The surface this nanobody covers is a mostly helical patch on Biogenesis of lysosome-related organelles complex 1 subunit 7 from Bergeyella porcorum. The structures and binding effects here are model predictions, and experiments might show something different.

The target sequence is: MSSGFMATTTTQSPALSNKFKNKTTEVFYASELLSQISTFPKFQNSDLNQEVSLLKNNISEYVYAVQNHNLIRQEEYLYRIEKSYKKIQSIRKTLSPKDDEIINRHLVRIKSNLYQLQSIKRDSLK

The starting nanobody is: EVQLVESGGGLVQPGGSLRLSCAASGRTSSILVVGWFRQAPGQEREFVALISWSTGTTDYSDSAKGRFTISRDNAKNTVYLQMNSLKPEDTGVYFCAAVDYRDIDSEYWGQGTQVTVSS

Structure prediction before any mutation:
């Protein structure tokens, strides 16, 4: 009844629209970012925890702006994310080597996922 | 693995309506996005509409916007495409596709359902 050629995707690489591929990747990286900020650890440094809380809020707002196609708010929250990142990098200089290693791992993953989400947006504008 | 079964296609006059269904089964909790695509003879498969499995947010192609509505029935794990004001250029085979969070570069496809709009 069903054909193996109709069920196989190995020989059929249908051209998907940029809109579908971009939306799929957007949903994926938005979910990854929200998960990463929800599991971000707390530290003994209260100034650091305050800046991390601001970073988390700004990332949440950025994801929301992306999902609602609000370009102005996307740029606003990207700017705020950059500011929070710079303050966190300054505070990191005062952390123990162990705490610095921990926060660095989380920051790197967040930056990578933010980059992926931003890259999709640039491609969709072309 | 996810299995998709389309239904609801048929022959309809211009200006008419059809509702397509895409029933999902298997590991449906891992689905990120479901999309509808269509393919006319001799043409590339064309994106029509998508819906996020978890949030319900939607997006449409320019040709579908304003005439088609994608929706999900939470109880039945089924995605619908309500097509109104159908035109002969909407004729084609309609496929649903699902993307799994474990591999966003691959899609699960149904076998398709034929939609024919002619007077």
């Amino acid at each position: 009844m069903s054909s193996g050629f109709m069920a196989t995707t190995t020989t059929q690489s249908p051209a998907l629209s940029n809109k579908f591929k971009n939306k799929t990747t957007e949903v994926f990286y938005a979910s990854e970012l929200l998960s990463q900020i929800s599991t971000f650890p707390k530290f003994q440094n209260s100034d650091l925890n305050q800046e991390v809380s601001l970073l988390k809020n700004n990332i949440s707002e950025y994801v929301y702006a992306v999902q609602n196609h609000n370009l102005i708010r996307q740029e606003e929250y990207l700017y705020r994310i950059e500011k929070s990142y710079k303050k966190i990098q300054s505070i990191r200089k005062t952390l123990s080597p162990k705490d610095d290693e921990i926060i660095n791992r989380h920051l790197v993953r967040i930056k990578s996922n933010l980059y992926q989400l931003q890259s999709i947006k640039r491609d969709s504008l072309k | 693995e996810v299995q998709l079964v389309e239904s609801g296609g048929g022959l309809v006059q211009p200006g008419g309506s059809l509702r397509l269904s895409c029933a999902a089964s298997g590991r449906t909790s891992s689905i990120l996005v479901v999309g509808w695509f269509r393919q006319a003879p001799g043409q590339e498969r064309e994106f029509v509409a998508l819906i996020s499995w978890s949030t319900g947010t939607t997006d449409y192609s320019d040709s579908a916007k304003g005439r088609f509505t994608i929706s999900r029935d939470n109880a039945k794990n089924t995605v619908y495409l309500q097509m109104n004001s159908l035109k002969p250029e909407d004729t084609g085979v309609y496929f649903c596709a699902a993307v799994d969070y474990r591999d966003i570069d691959s899609e699960y496809w149904g076998q398709g359902t034929q939609v024919t709009v002619s007077s």

Numbering runs sequentially along each chain, with no antibody scheme applied. Every substitution is in the binder and is compared with the parent sequence, the best design so far. The starting nanobody has no reliable placement on the target, so its contacts are unknown.

The first trial changes glycine 35 to leucine, at the end of CDR1. The takeaway is that predicted binding deteriorates. The binder remains unplaced, and the substitution is dropped.

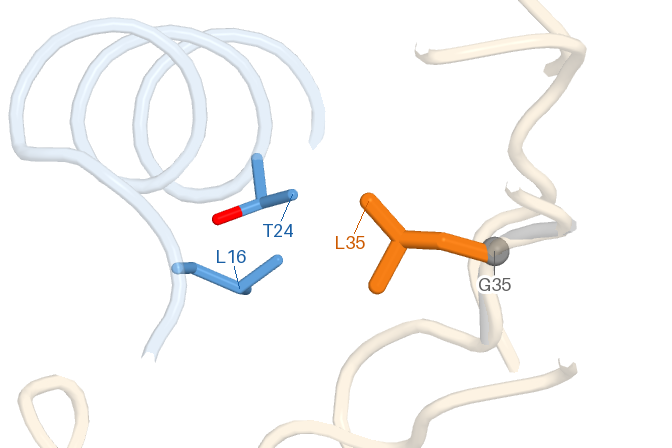
Glycine 35 to leucine with target Leu16 and Thr24; close-ups show the old side chain in gray, the new in orange and target residues in blue. Each close-up shows one of several predicted models, with close polar atoms joined by dashes; the text follows the consensus of the predictions, so the two can differ.

Given glycine 35 to isoleucine, the variant is expected to fall short of the parent sequence. Again no dependable pose emerges. Both substitutions add bulk where there was no side chain, so space may be limited.

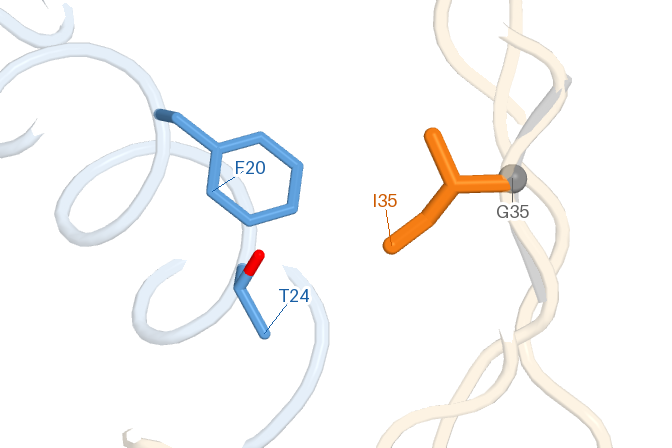
Glycine 35 to isoleucine, with target Phe20 and Thr24.

The next trial combines glycine 35 to leucine, threonine 57 to aspartate in CDR2 and isoleucine 104 to methionine in CDR3. The set is predicted to disfavor binding, and the pose stays uncertain. The leucine fares poorly alone, so we learn little about its companions.

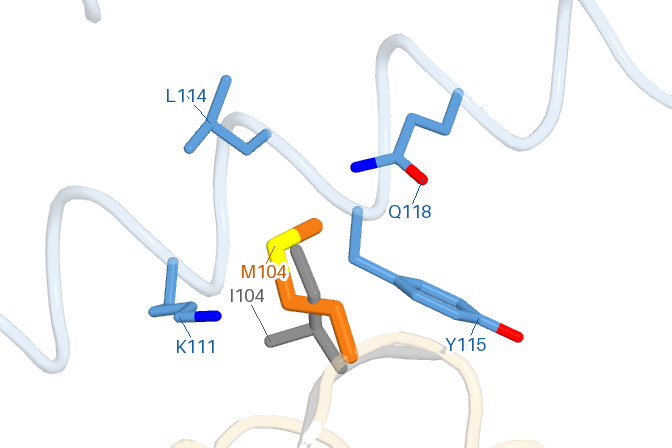
Isoleucine 104 to methionine, with target Lys111, Leu114, Tyr115 and Gln118.

For valine 33 to phenylalanine, in CDR1, modelled binding deteriorates. The ring brings no settled placement, and there are no contacts to explain the loss.

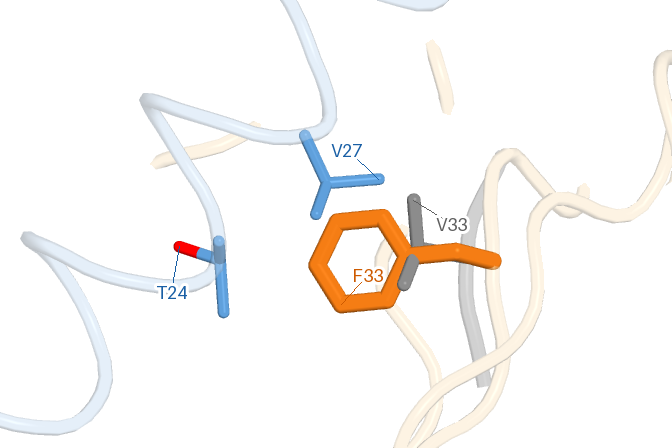
Valine 33 to phenylalanine, with target Thr24 and Val27.

Leucine 32 to tyrosine, serine 52 to asparagine and glutamate 107 to proline alter all three CDRs at once. Against the parent sequence, the prediction is weaker binding. The variant is still unplaced, and no single change can be blamed.

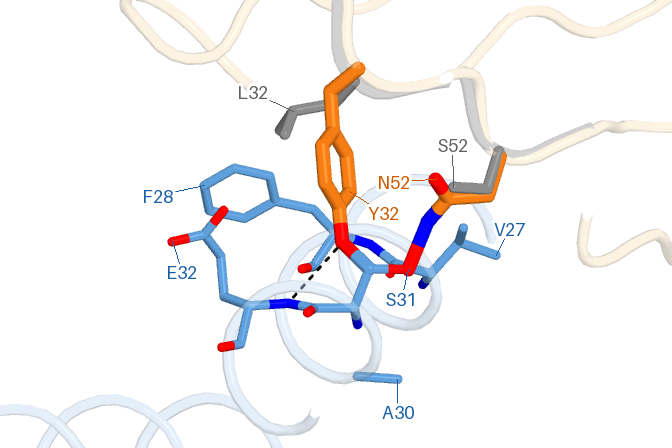
Leucine 32 to tyrosine and serine 52 to asparagine, with target Val27, Phe28, Ser31 and Glu32.

Glycine 35 to arginine introduces a long, positive side chain. The computed result is poorer binding, with no trustworthy pose. Since charged and hydrophobic replacements both lose, size looks like the common problem.

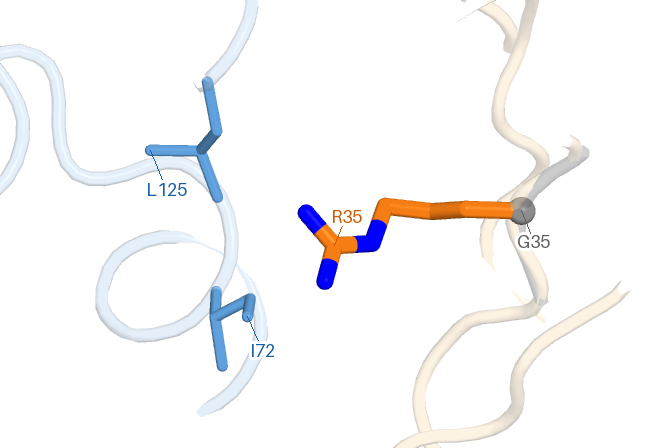
Glycine 35 to arginine, with target Ile72 and Leu125.

With isoleucine 104 to serine, the variant is expected to trail the parent sequence. CDR3 gives up hydrophobic surface, but without a defined interface the cause remains open.

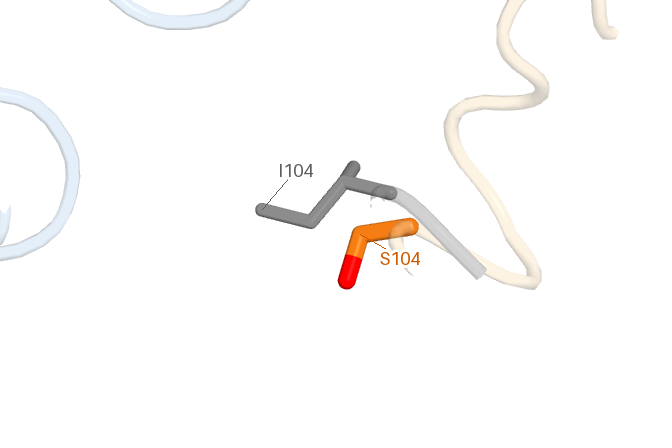
Isoleucine 104 to serine, with no target residue close enough to draw.

Glutamate 107 to isoleucine, which removes a negative charge from CDR3, has a roughly neutral influence on predicted binding. The placement is still unresolved, and the glutamate stays.

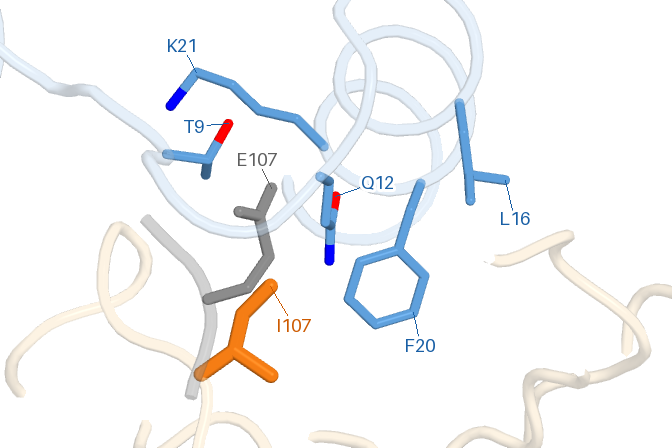
Glutamate 107 to isoleucine, with target Leu16, Phe20 and Lys21.

Glycine 35 to leucine now comes with aspartate 59 to threonine in CDR2 and tyrosine 101 to tryptophan in CDR3. Modelled binding deteriorates, again without a credible pose. The leucine could account for this by itself.

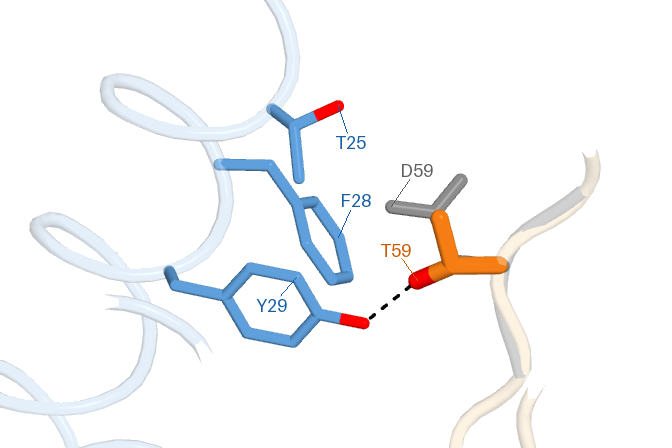
Aspartate 59 to threonine, with target Thr25, Phe28 and Tyr29.

Leucine 50 to aspartate replaces a hydrophobic residue at the start of CDR2, whose contacts are unknown, with a short acid. Against the parent sequence, predicted binding is far stronger. The binder now has a defined pose, with Asp50 lying against target Phe20 and Lys23. A carboxylate plausibly suits this lysine-rich helix better than leucine does, although it forms no salt bridge at this stage. This variant becomes the parent sequence.

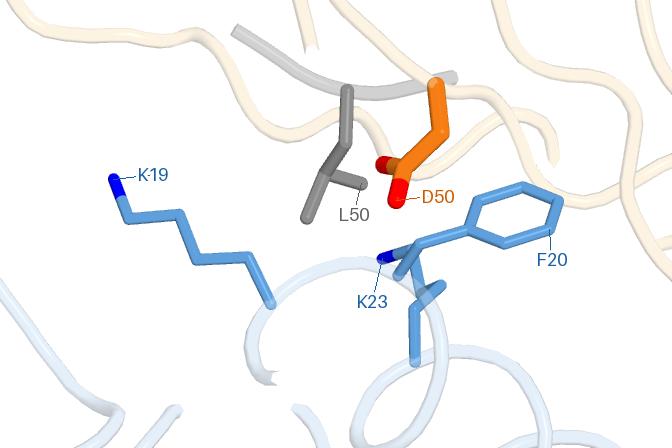
Leucine 50 to aspartate, with target Lys19, Phe20 and Lys23.

Aspartate 50 to tyrosine puts a ring in place of the acid that meets target Phe20 and Lys23. The takeaway is that computed binding deteriorates. The tyrosine touches both residues and also target Lys19, but the pose shifts. Binder Val33 gains contact with target Thr24, binder Thr57 trades its hydrogen bond to Lys23 for simple packing, and binder Asp59 moves its salt bridge from Lys23 to Lys19. The polar bonds around Lys23 seem to be worth more than the added packing, and Asp50 is retained.

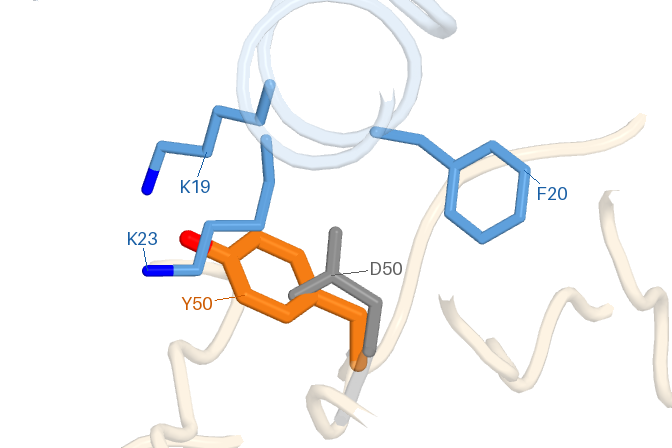
Aspartate 50 to tyrosine, with target Lys19, Phe20 and Lys23.

Glycine 35 to tyrosine alters a residue that, in the parent pose, just grazes target Phe20. The variant is expected to fall far short of the parent sequence, and the defined pose is lost. The glycine probably leaves room for the target's ring, and any bulky side chain would compete for that space.

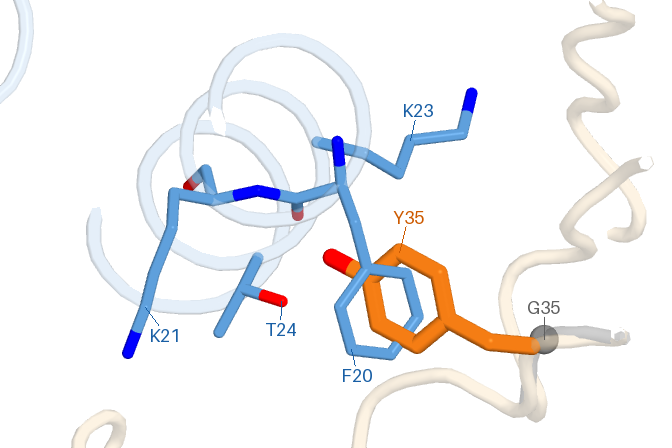
Glycine 35 to tyrosine, laid onto the parent pose, with target Phe20, Lys21, Lys23 and Thr24.

Valine 99 to serine changes a CDR3 residue resting against target Phe20 and Thr24. The substitution is predicted to favor binding. Serine keeps both contacts and adds a hydrogen bond to Thr24, which valine cannot offer. The pose also adjusts, bringing binder Val33 against Thr24 and letting binder Asp59 hydrogen-bond to target His69. A small hydroxyl side chain appears well matched to the threonine, and Ser99 joins the parent sequence.

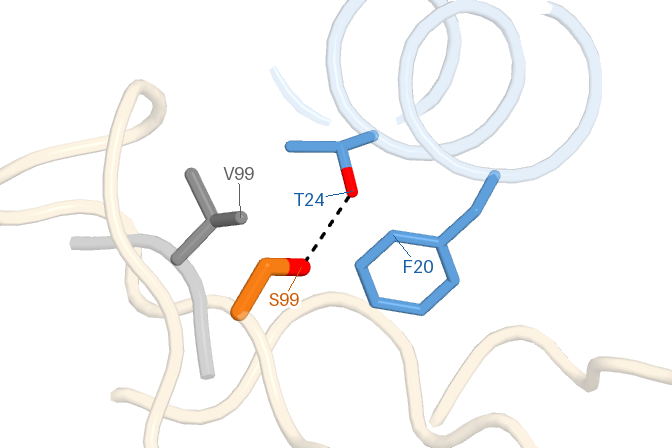
Valine 99 to serine, with target Phe20 and Thr24.

Next door, alanine 98 to asparagine enlarges a residue that only brushes target Phe20. For this variant, modelled binding deteriorates sharply. The asparagine finds no lasting partner on the target, and the pose moves. Binder Phe47 and Asp50 lose Phe20, and binder Tyr60 loses its backbone hydrogen bond to target Lys19. A larger, polar group likely disturbs the seat for the target's ring, so the alanine stays.

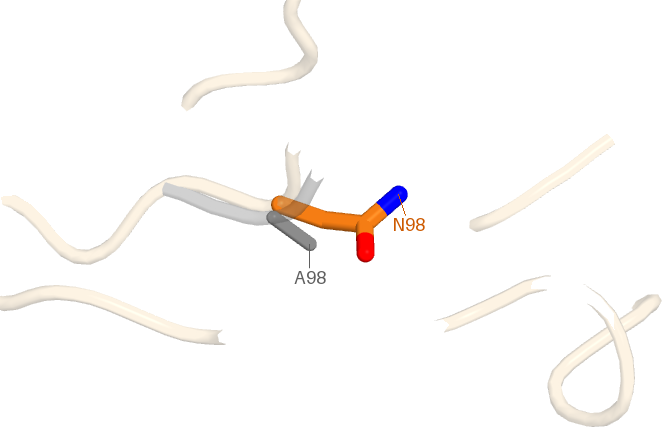
Alanine 98 to asparagine, with no target residue close enough to draw.

The following trial combines threonine 57 to isoleucine, threonine 58 to alanine and tyrosine 101 to arginine. In the parent sequence, Thr57 holds target Lys23 through backbone and side-chain hydrogen bonds, Thr58 skims target Lys23 and His69, and Tyr101 leans on target Phe28. The prediction for the trio is stronger binding.

Ile57 keeps the backbone bond, gives up the side-chain one and reaches target Gln67. Ala58 retains only a light touch on Lys23, while Arg101 still lies against Phe28. Binder Asp50 now forms a salt bridge with Lys23, perhaps because removing the threonine hydroxyl frees the lysine to pair with the acid. The credit cannot be divided among the substitutions, and all three are carried forward.

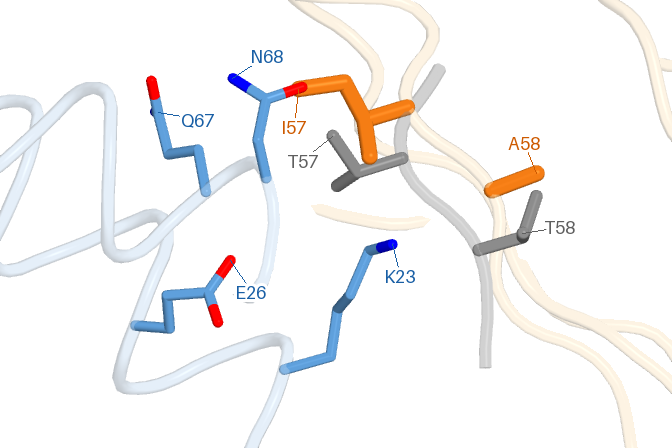
Threonine 57 to isoleucine and threonine 58 to alanine, with target Lys23, Glu26, Gln67 and Asn68.

Alanine 58 to proline stiffens CDR2 at a residue in marginal contact with target Lys23. Predicted binding holds about steady. Proline makes the same glancing contact, suggesting that this side chain contributes little, and the parent sequence keeps its alanine.

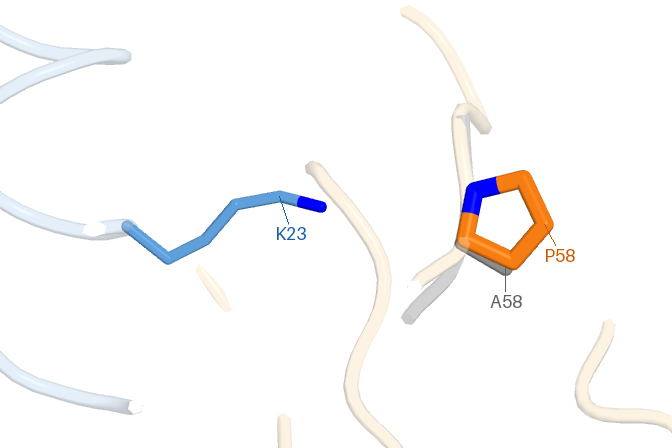
Alanine 58 to proline, with target Lys23.

Glycine 35 to valine, alanine 58 to aspartate and isoleucine 104 to tyrosine come together. The old glycine and alanine lightly touch target Phe20 and Lys23 respectively, and the isoleucine sits against target Thr24 and Phe28. The variant is expected to bind far less well than the parent sequence, and it can no longer be placed reliably. Crowding at position 35 would fit the earlier trials, but the other substitutions may contribute, and none is kept.

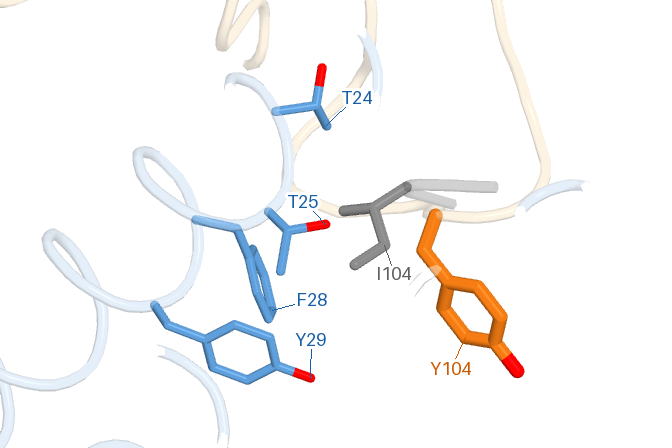
Isoleucine 104 to tyrosine, laid onto the parent pose, with target Thr24, Thr25, Phe28 and Tyr29.

Aspartate 103 to asparagine neutralizes a CDR3 residue that has no persistent contact with the target. Its influence on computed binding is about neutral. The asparagine makes no lasting contact either, which probably explains why the charge matters little, and the aspartate stays.

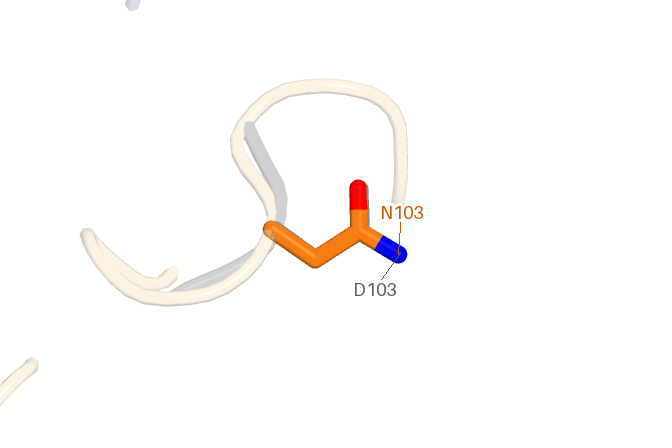
Aspartate 103 to asparagine, with no target residue close enough to draw.

The best design overall carries Asp50, Ile57, Ala58, Ser99 and Arg101. It is predicted to bind far better than the start, though confidence in its interface is only moderate.

Its sequence is: EVQLVESGGGLVQPGGSLRLSCAASGRTSSILVVGWFRQAPGQEREFVADISWSTGIADYSDSAKGRFTISRDNAKNTVYLQMNSLKPEDTGVYFCAASDRRDIDSEYWGQGTQVTVSS

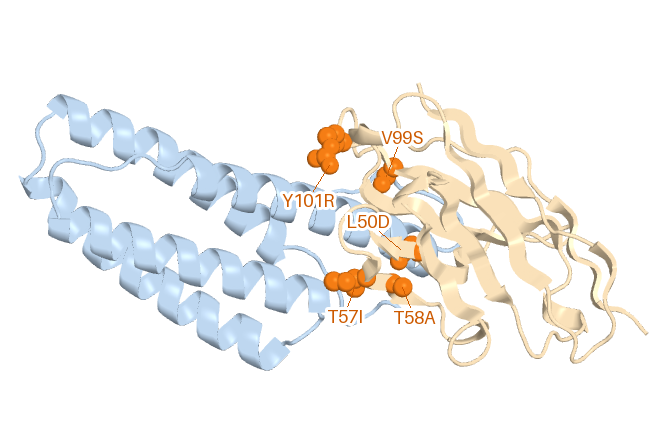
The final complex, with the target pale blue, the binder pale orange and side chains that differ from the start as orange spheres.

For this target, the predictions favor a binder that makes room for Phe20 and brings acids to the nearby lysines. Binder Val33, Phe37, Asp50, Ser99 and Glu107 surround that ring, with glycine at 35 and alanine at 98 apparently leaving it space. Binder Asp50 and Asp59 form salt bridges with target Lys23, which also bonds to the backbone of Ile57. Binder Glu107 and the backbone of Asp105 engage target Lys21, although the acid at 107 is not tested in this pose.

Along the helix, the favored design offers a small hydroxyl at 99 for target Thr24, and uses Leu32, Arg101 and Ile104 to cover target Phe28. Its framework contributes too, with Glu46 and Phe47 against target Leu16 and the Tyr60 backbone bonded to target Lys19. Binder positions 58 and 103 look tolerant, at least of the substitutions tried alone. The predictions argue against bulk at 35, a larger polar residue at 98, and leucine or tyrosine in place of the short acid at 50.